# Substitutions in a minibinder against an Eggerthella HicB antitoxin

The target was a HicB family antitoxin from an Eggerthella toxin-antitoxin system, or possibly one domain of it.

Target sequence: MSEAGRSNMLSYRGYSTFVRYDTASGRLYGKLEGVRAYVDYELDDRYGSVEEAFREAVDDYLAYCEDAGIVPEKPYSGKFNVRVTPTLHAAAAAKADREGTTLNNVVKEALAAYV

Starting binder: DARREFEDVVRNSDDPEELIRAFEALLRELRPSRPDISNFILDFLGYRFERFLRRLRKFESNPEELSEFREKIAERFLLILRRIAQ

In silico complex, binder last:
């Protein structure tokens, strides 16, 4: 699980974002993470904070879905099932044991390295 | 083209309904040329544009400031379209 107090992460109504900074324009911006819909936000003179811009974007998305009769996407949970060979499974488990970590962590790090 | 017409309306009109219609025309032109962009994305973008403009109308008594904010909103939405189309 991500660390509490990450300065660039915001959450609202079940949606999350990583706030980004565009050095060329000097703007704080981002989008909803873990959904296929493109829902962005940007801090500009209309807002007192980037959090306010983010909250409005989430509110707009949910309001639109309600008005259009569309079920809002739920963000990817990070949980999914995979099937691997018994040999690969054993190798991953052995690596976890050697390193004092979990099988989940070995798989997470392998995916992070590959994607 | 519809992009130029939208930009012209942005420069020459203080009427948010003209802006909304011009942006909708831009989205309508884009749909057949970019079938890879989902209708949800384009429909939601039109929805947000309208809401951004209507929010300004309620709180501004200074026409110059209101016009400036409308231009900023229009430029932002053109930028979003460029990002989506990449």
């Amino acid at each position: 699980m991500s660390e509490a107090g990450r300065s660039n992460m915001l959450s609202y109504r079940g949606y999350s974002t990583f706030v980004r900074y565009d050095t060329a324009s000097g703007r704080l911006y981002g989008k909803l993470e873990g959904v296929r819909a493109y829902v962005d936000y940007e801090l500009d003179d209309r807002y007192g904070s980037v959090e306010e811009a983010f909250r409005e974007a989430v509110d707009d998305y949910l309001a639109y879905c309600e008005d259009a009769g569309i079920v809002p996407e739920k963000p990817y949970s990070g949980k999914f099932n995979v099937r691997v060979t018994p040999t690969l499974h054993a190798a991953a488990a052995a690596k976890a044991d050697r390193e004092g970590t979990t099988l989940n962590n070995v798989v997470k790090e392998a995916l992070a390295a590959y994607v | 083209d519809a992009r130029r017409e939208f930009e012209d309306v942005v420069r020459n009109s203080d009427d948010p309904e003209e802006l909304i219609r011009a942006f909708e025309a831009l989205l309508r032109e884009l749909r057949p040329s970019r079938p890879d962009i989902s209708n949800f994305i384009l429909d939601f973008l039109g929805y947000r544009f309208e809401r951004f403009l209507r929010r300004l109308r309620k709180f501004e008594s200074n026409p110059e400031e209101l016009s400036e904010f409308r231009e900023k909103i229009a430029e932002r939405f053109l930028l979003i379209l460029r990002r989506i189309a990449q």

All structures and binding effects described here were predicted by computer, not measured.

## R51F

R51F sharply decreased predicted affinity. In helix 3 of the binder, R51 had formed a salt bridge with target D60. Phenylalanine put a bulky, uncharged ring near that acid, but the mutant had no reliable pose to show whether bulk or lost charge mattered more.

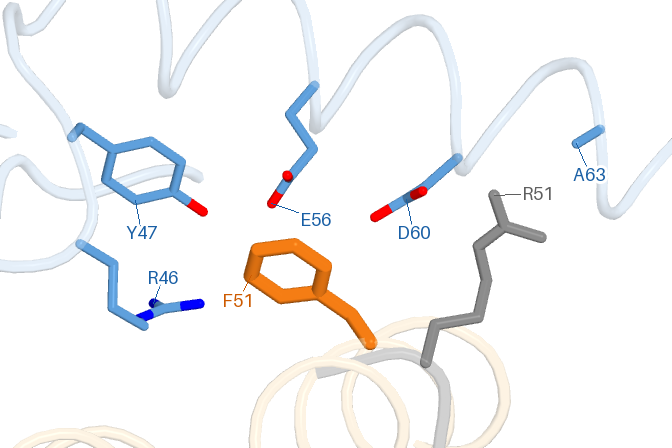
R51F overlaid on the parent's pose near target E56, D60 and A63, with the old side chain gray, the new one orange and target residues blue. Only one of the repeated predictions is pictured each time, with dashes for its possible hydrogen bonds; the text counts only contacts that most of the models share.

## F69H

F69H, in helix 4, was far inferior to the starting design by the score. F69 had rested against target D45, and the mutant could not be placed with confidence. That small contact hardly explained the loss, although a more polar ring may have disturbed the binder's own packing.

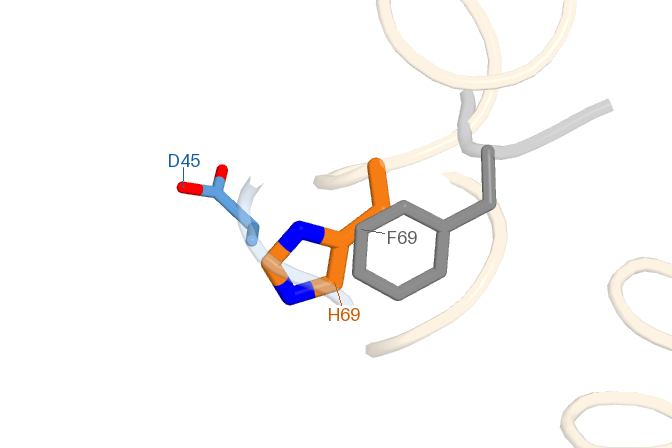
F69H overlaid on the parent's pose beside target D45.

## I41T

Predicted affinity increased with I41T. This helix 3 isoleucine had packed against target Y38, whereas threonine only grazed A37 and Y38, and binder Y47 picked up a contact with target A63. A smaller, more polar residue may have let the helix settle better against the target loop. The mutant became the parent.

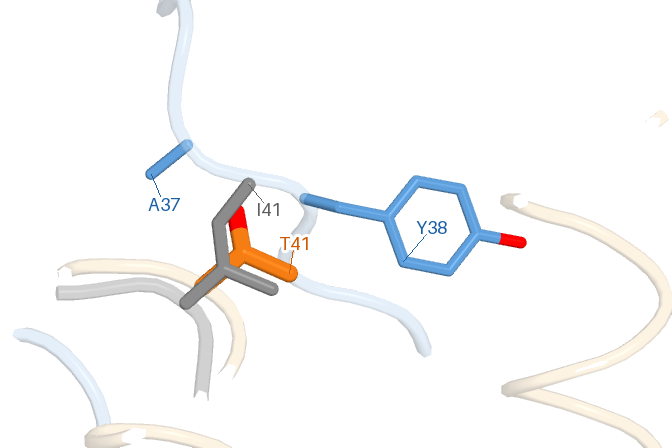
I41T next to target A37 and Y38.

## F44I

F44I was predicted to be deleterious. From helix 3, F44 had lain against target V39, D60, Y61 and Y64. Isoleucine kept the hydrophobic partners but lost D60, and new contacts nearby, including a hydrogen bond from binder T41 to the target Y38 backbone, did not compensate. A branched side chain probably filled this site less well than a flat ring.

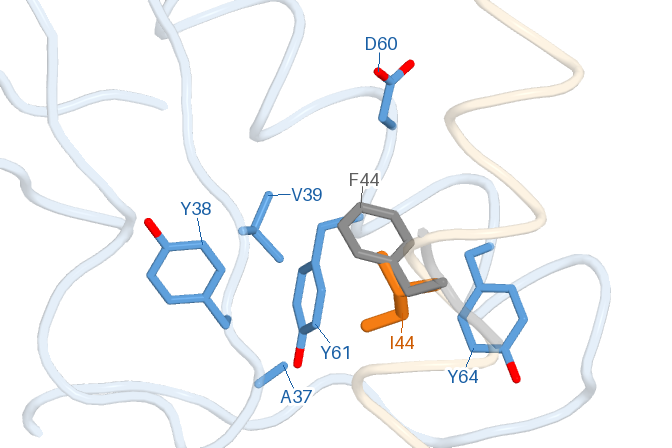
F44I among target V39, D60, Y61 and Y64.

## F40E

F40E lowered predicted affinity. Binder F40, also in helix 3, had occupied a hydrophobic patch formed by target A37, Y61, Y64, C65 and I70. Glutamate merely brushed Y64 and I70, as might be expected of a charged group that favors water over a nonpolar surface.

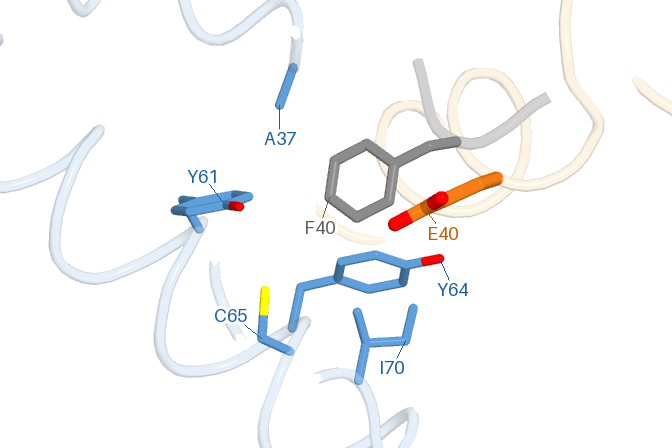
F40E at the patch of target A37, Y61, Y64, C65 and I70.

## D43M/F69K

The double mutant D43M/F69K was predicted to be strongly deleterious. Binder D43 in helix 3 had only skimmed target Y64, while F69 had packed against target D45 and R46. No dependable pose emerged, and neither substitution could be blamed alone, though the result echoed the earlier polar replacement of F69.

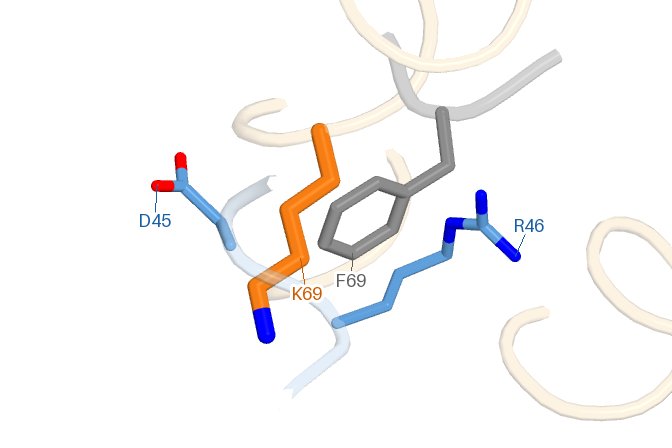
F69K overlaid on the parent's pose near target D45 and R46.

## Y47F/K72L

Y47F/K72L was superior to the parent by the score. In helix 3, binder Y47 had packed on target A63 and Y64 and hydrogen-bonded to D67. Phenylalanine, lacking the hydroxyl, packed against all three. In helix 4, K72L traded a salt bridge with target D45 for packing against target D44.

Nonpolar contact apparently served at least as well as these polar links, but the credit could not be divided. Both substitutions were carried forward with I41T.

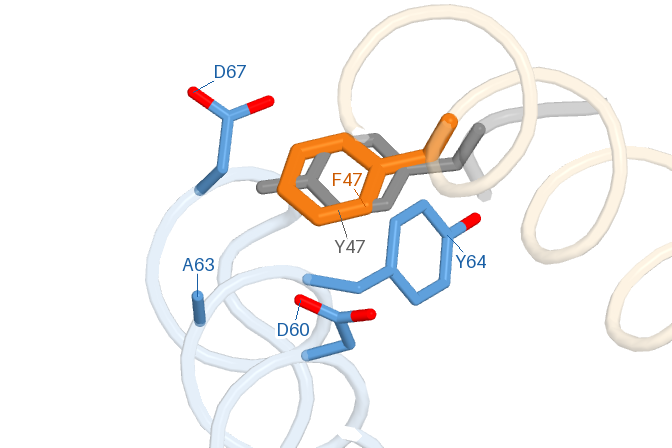
Y47F against target A63, Y64 and D67.

## L79R

L79R was predicted to be neutral. The helix 4 leucine had made no consistent contact with the target. Arginine formed a salt bridge with target E42 but also approached target R27, so attraction and repulsion may have cancelled, amid small gains and losses elsewhere. The parent kept its leucine.

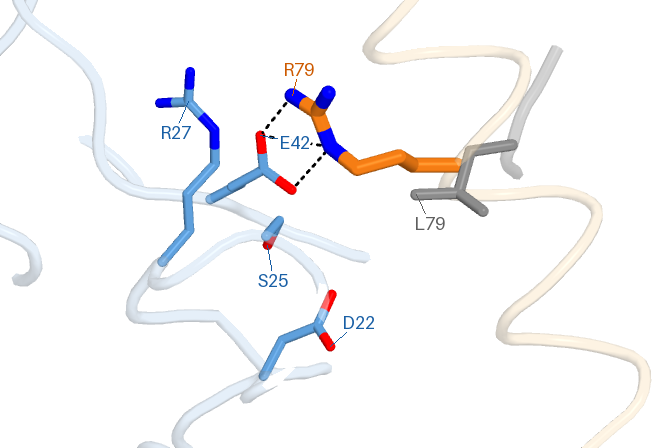
L79R near target R27 and E42.

## F44I on the I41T/Y47F/K72L parent

In this background, F44I caused a large decrease in predicted affinity. Isoleucine again retained target V39, Y61 and Y64 and lost D60. Binder F40 also slipped off target C65, and binder F69 and I73 lost target D45 and R46, respectively. The ring at 44 may therefore have helped seat the surrounding interface.

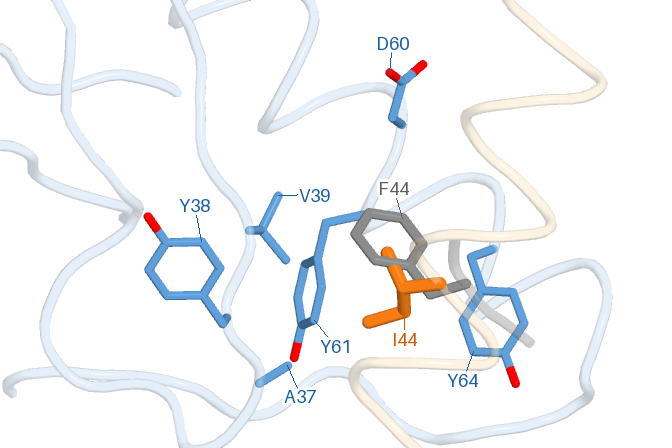
F44I in the newer parent, with target V39, D60, Y61 and Y64.

## I80T

I80T was predicted to be beneficial. In helix 4, I80 had packed against target Y38 and D40. Threonine preserved both contacts and added a hydrogen bond to D40, plausibly because its hydroxyl suited the carboxylate better than hydrocarbon did.

Elsewhere, binder R83 gained a salt bridge with target D22 and packing on Y29, and binder T41 hydrogen-bonded to the target Y38 backbone. Although binder D43 and R76 each lost some packing, this mutant became the parent.

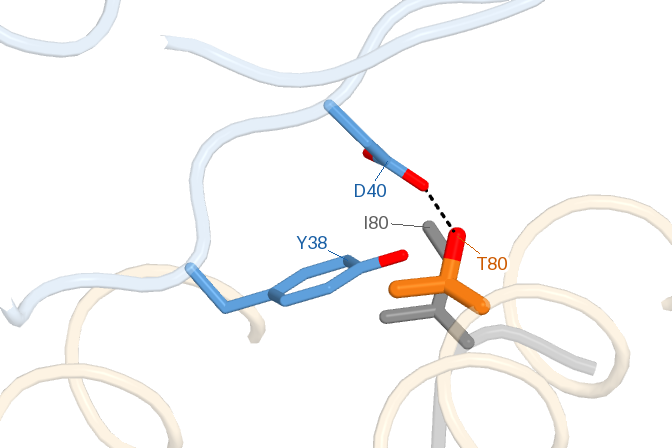
I80T beside target Y38 and D40.

## F40H

Predicted affinity fell steeply with F40H. Histidine held on to target A37 but gave up Y61, Y64, C65 and I70. Together with F40E, this suggested that the patch needed a large hydrophobic side chain and that a polar ring would not do.

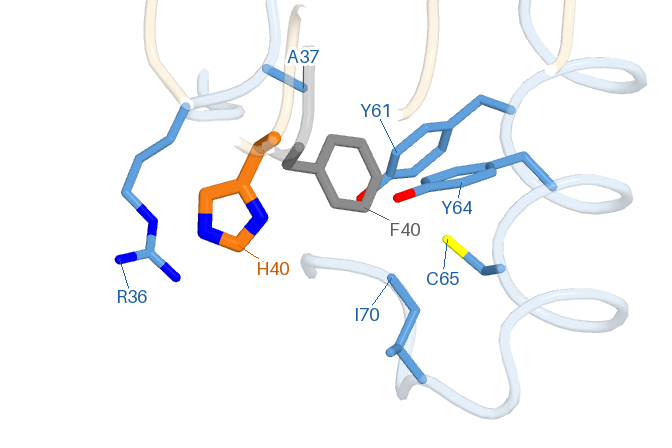
F40H with target A37, Y61, Y64, C65 and I70.

## R48W

R48W was far inferior by the score. From helix 3, R48 had formed salt bridges with target D40 and D60, hydrogen-bonded to the D40 backbone and packed on A57 and D60. The mutant's placement was uncertain, but a rigid, neutral tryptophan was unlikely to reproduce that link between the target's strand and helix.

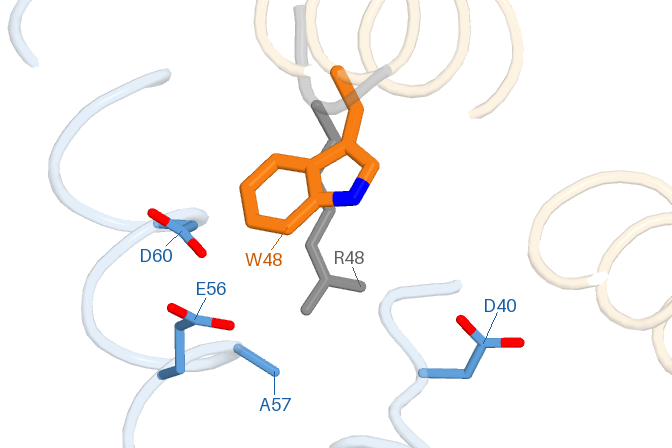
R48W among target D40, E56, A57 and D60.

## F44Y/R83Y

F44Y/R83Y greatly decreased predicted affinity and gave no trustworthy pose. F44Y added a hydroxyl to the ring that had packed against target V39, D60, Y61 and Y64. R83Y removed the helix 4 arginine that had paired with target D22 and E42 and leaned on Y29. Either a buried hydroxyl or the missing charge could have been responsible.

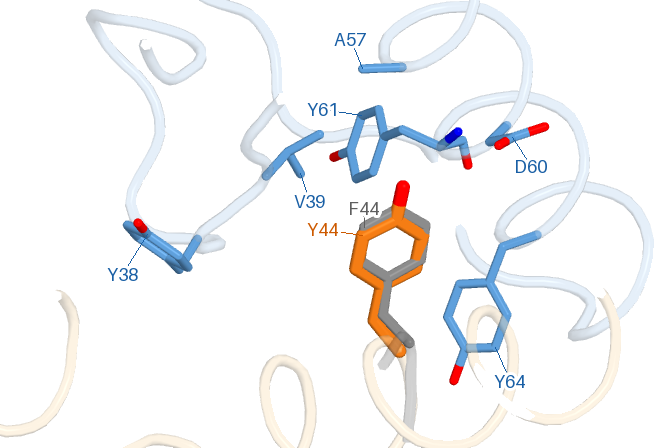
F44Y with target V39, D60, Y61 and Y64.

## R55F/R83P

R55F/R83P was predicted to be highly deleterious, and its binding mode was unresolved. R55 in helix 3 had packed on target E56 and formed salt bridges with E56 and D60. The mutant thus lost positive charge at both that site and the D22/E42 site, and proline may also have distorted the end of helix 4. These effects could not be separated.

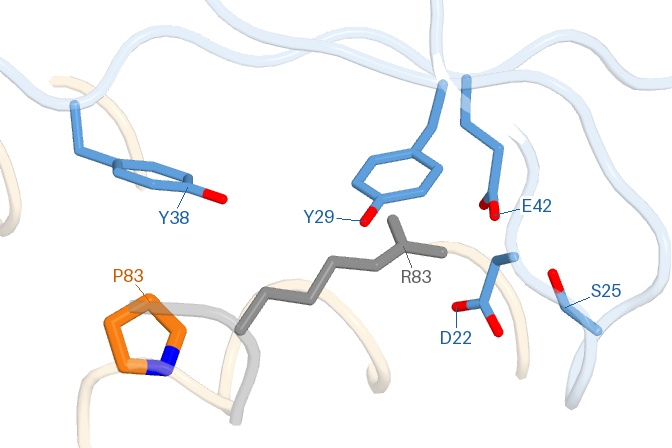
R83P overlaid on the parent's pose near target D22, Y29 and E42.

## F44I/R55I

By the score, F44I/R55I fell far below the parent, with no convincing pose. It removed both the ring against target Y61 and Y64 and the charge facing target E56 and D60. Since F44I alone had been unfavorable in earlier parents, the result said little about R55I itself.

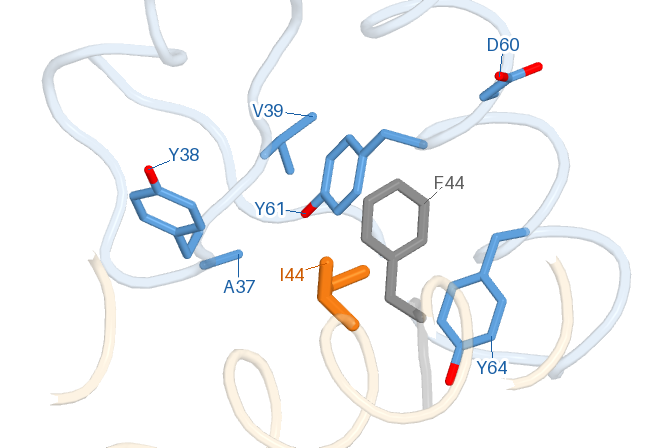
F44I from the double mutant, near target V39, D60, Y61 and Y64.

## R51V

R51V left predicted affinity essentially unchanged and was not carried forward. Valine lost the salt bridge with target D60 and made no lasting contact of its own. Binder F47 lost target A63 and D67, while binder R48 gained a salt bridge with target E56.

The charge at 51 therefore seemed dispensable, perhaps because R48 and R55 also engaged D60 in the parent. That pointed to the ring as the likelier problem in R51F, although the parents differed.

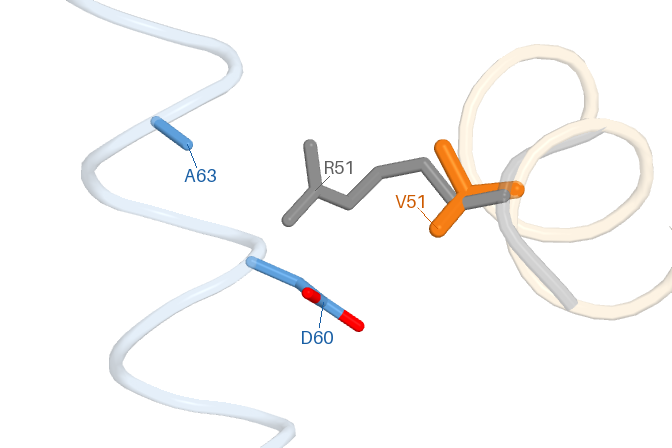
R51V near target D60 and A63.

## I84W

I84W decreased predicted affinity. Near the end of helix 4, both isoleucine and tryptophan packed against target Y38, but the mutant lost the hydrogen bond from binder T41 to that residue's backbone. The larger ring may have nudged the shared loop without finding new partners. I84 was retained.

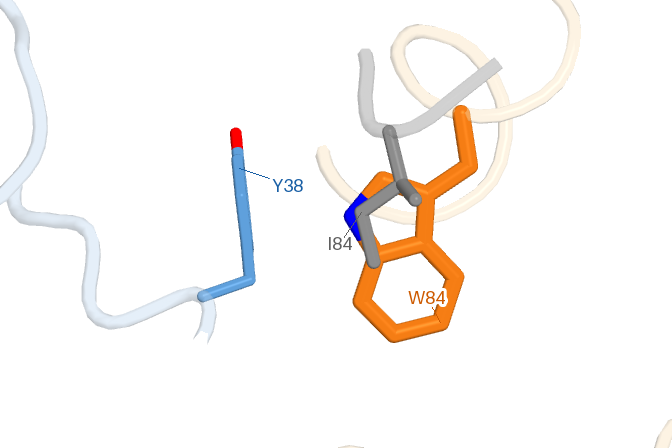
I84W against target Y38.

## The resulting design

The best design combined I41T/Y47F/K72L/I80T. It was far superior to the start by the score, and its interface was predicted with confidence.

Final binder: DARREFEDVVRNSDDPEELIRAFEALLRELRPSRPDISNFTLDFLGFRFERFLRRLRKFESNPEELSEFRELIAERFLLTLRRIAQ

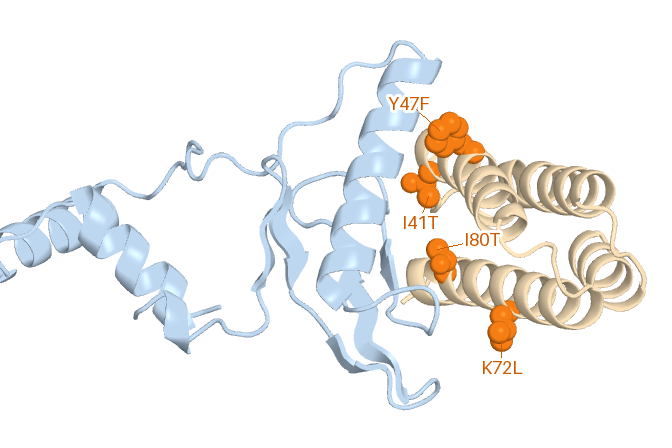
The final complex, with the target pale blue, the binder pale orange and the substituted side chains as orange spheres.

## What this target wants from a binder

The predictions favored phenylalanines at binder positions 40 and 44, covering the hydrophobic surface around target Y61 and Y64. F47 extended that packing to target A63 and D67, though it was only tested with L72, which had no steady contact in the final complex.

Around that surface, they favored arginines facing acids, most clearly binder R48 between target D40 and D60. R55 paired with target E56 and D60, and R83 with target D22 and E42, but both were only replaced in double mutants. Binder R76 and F52, contacting target D40 and R46 respectively, went untested.

Near target Y38 and D40, modest side chains were preferred: threonines at binder 41 and 80, which ended up hydrogen-bonded to the target, and isoleucine at 84.

The predictions argued against polar residues at binder 40 and probably 69, isoleucine at 44, and the bulky rings tried at 48, 51 and 84. An extra salt bridge beside a like charge, as at 79, brought no predicted gain.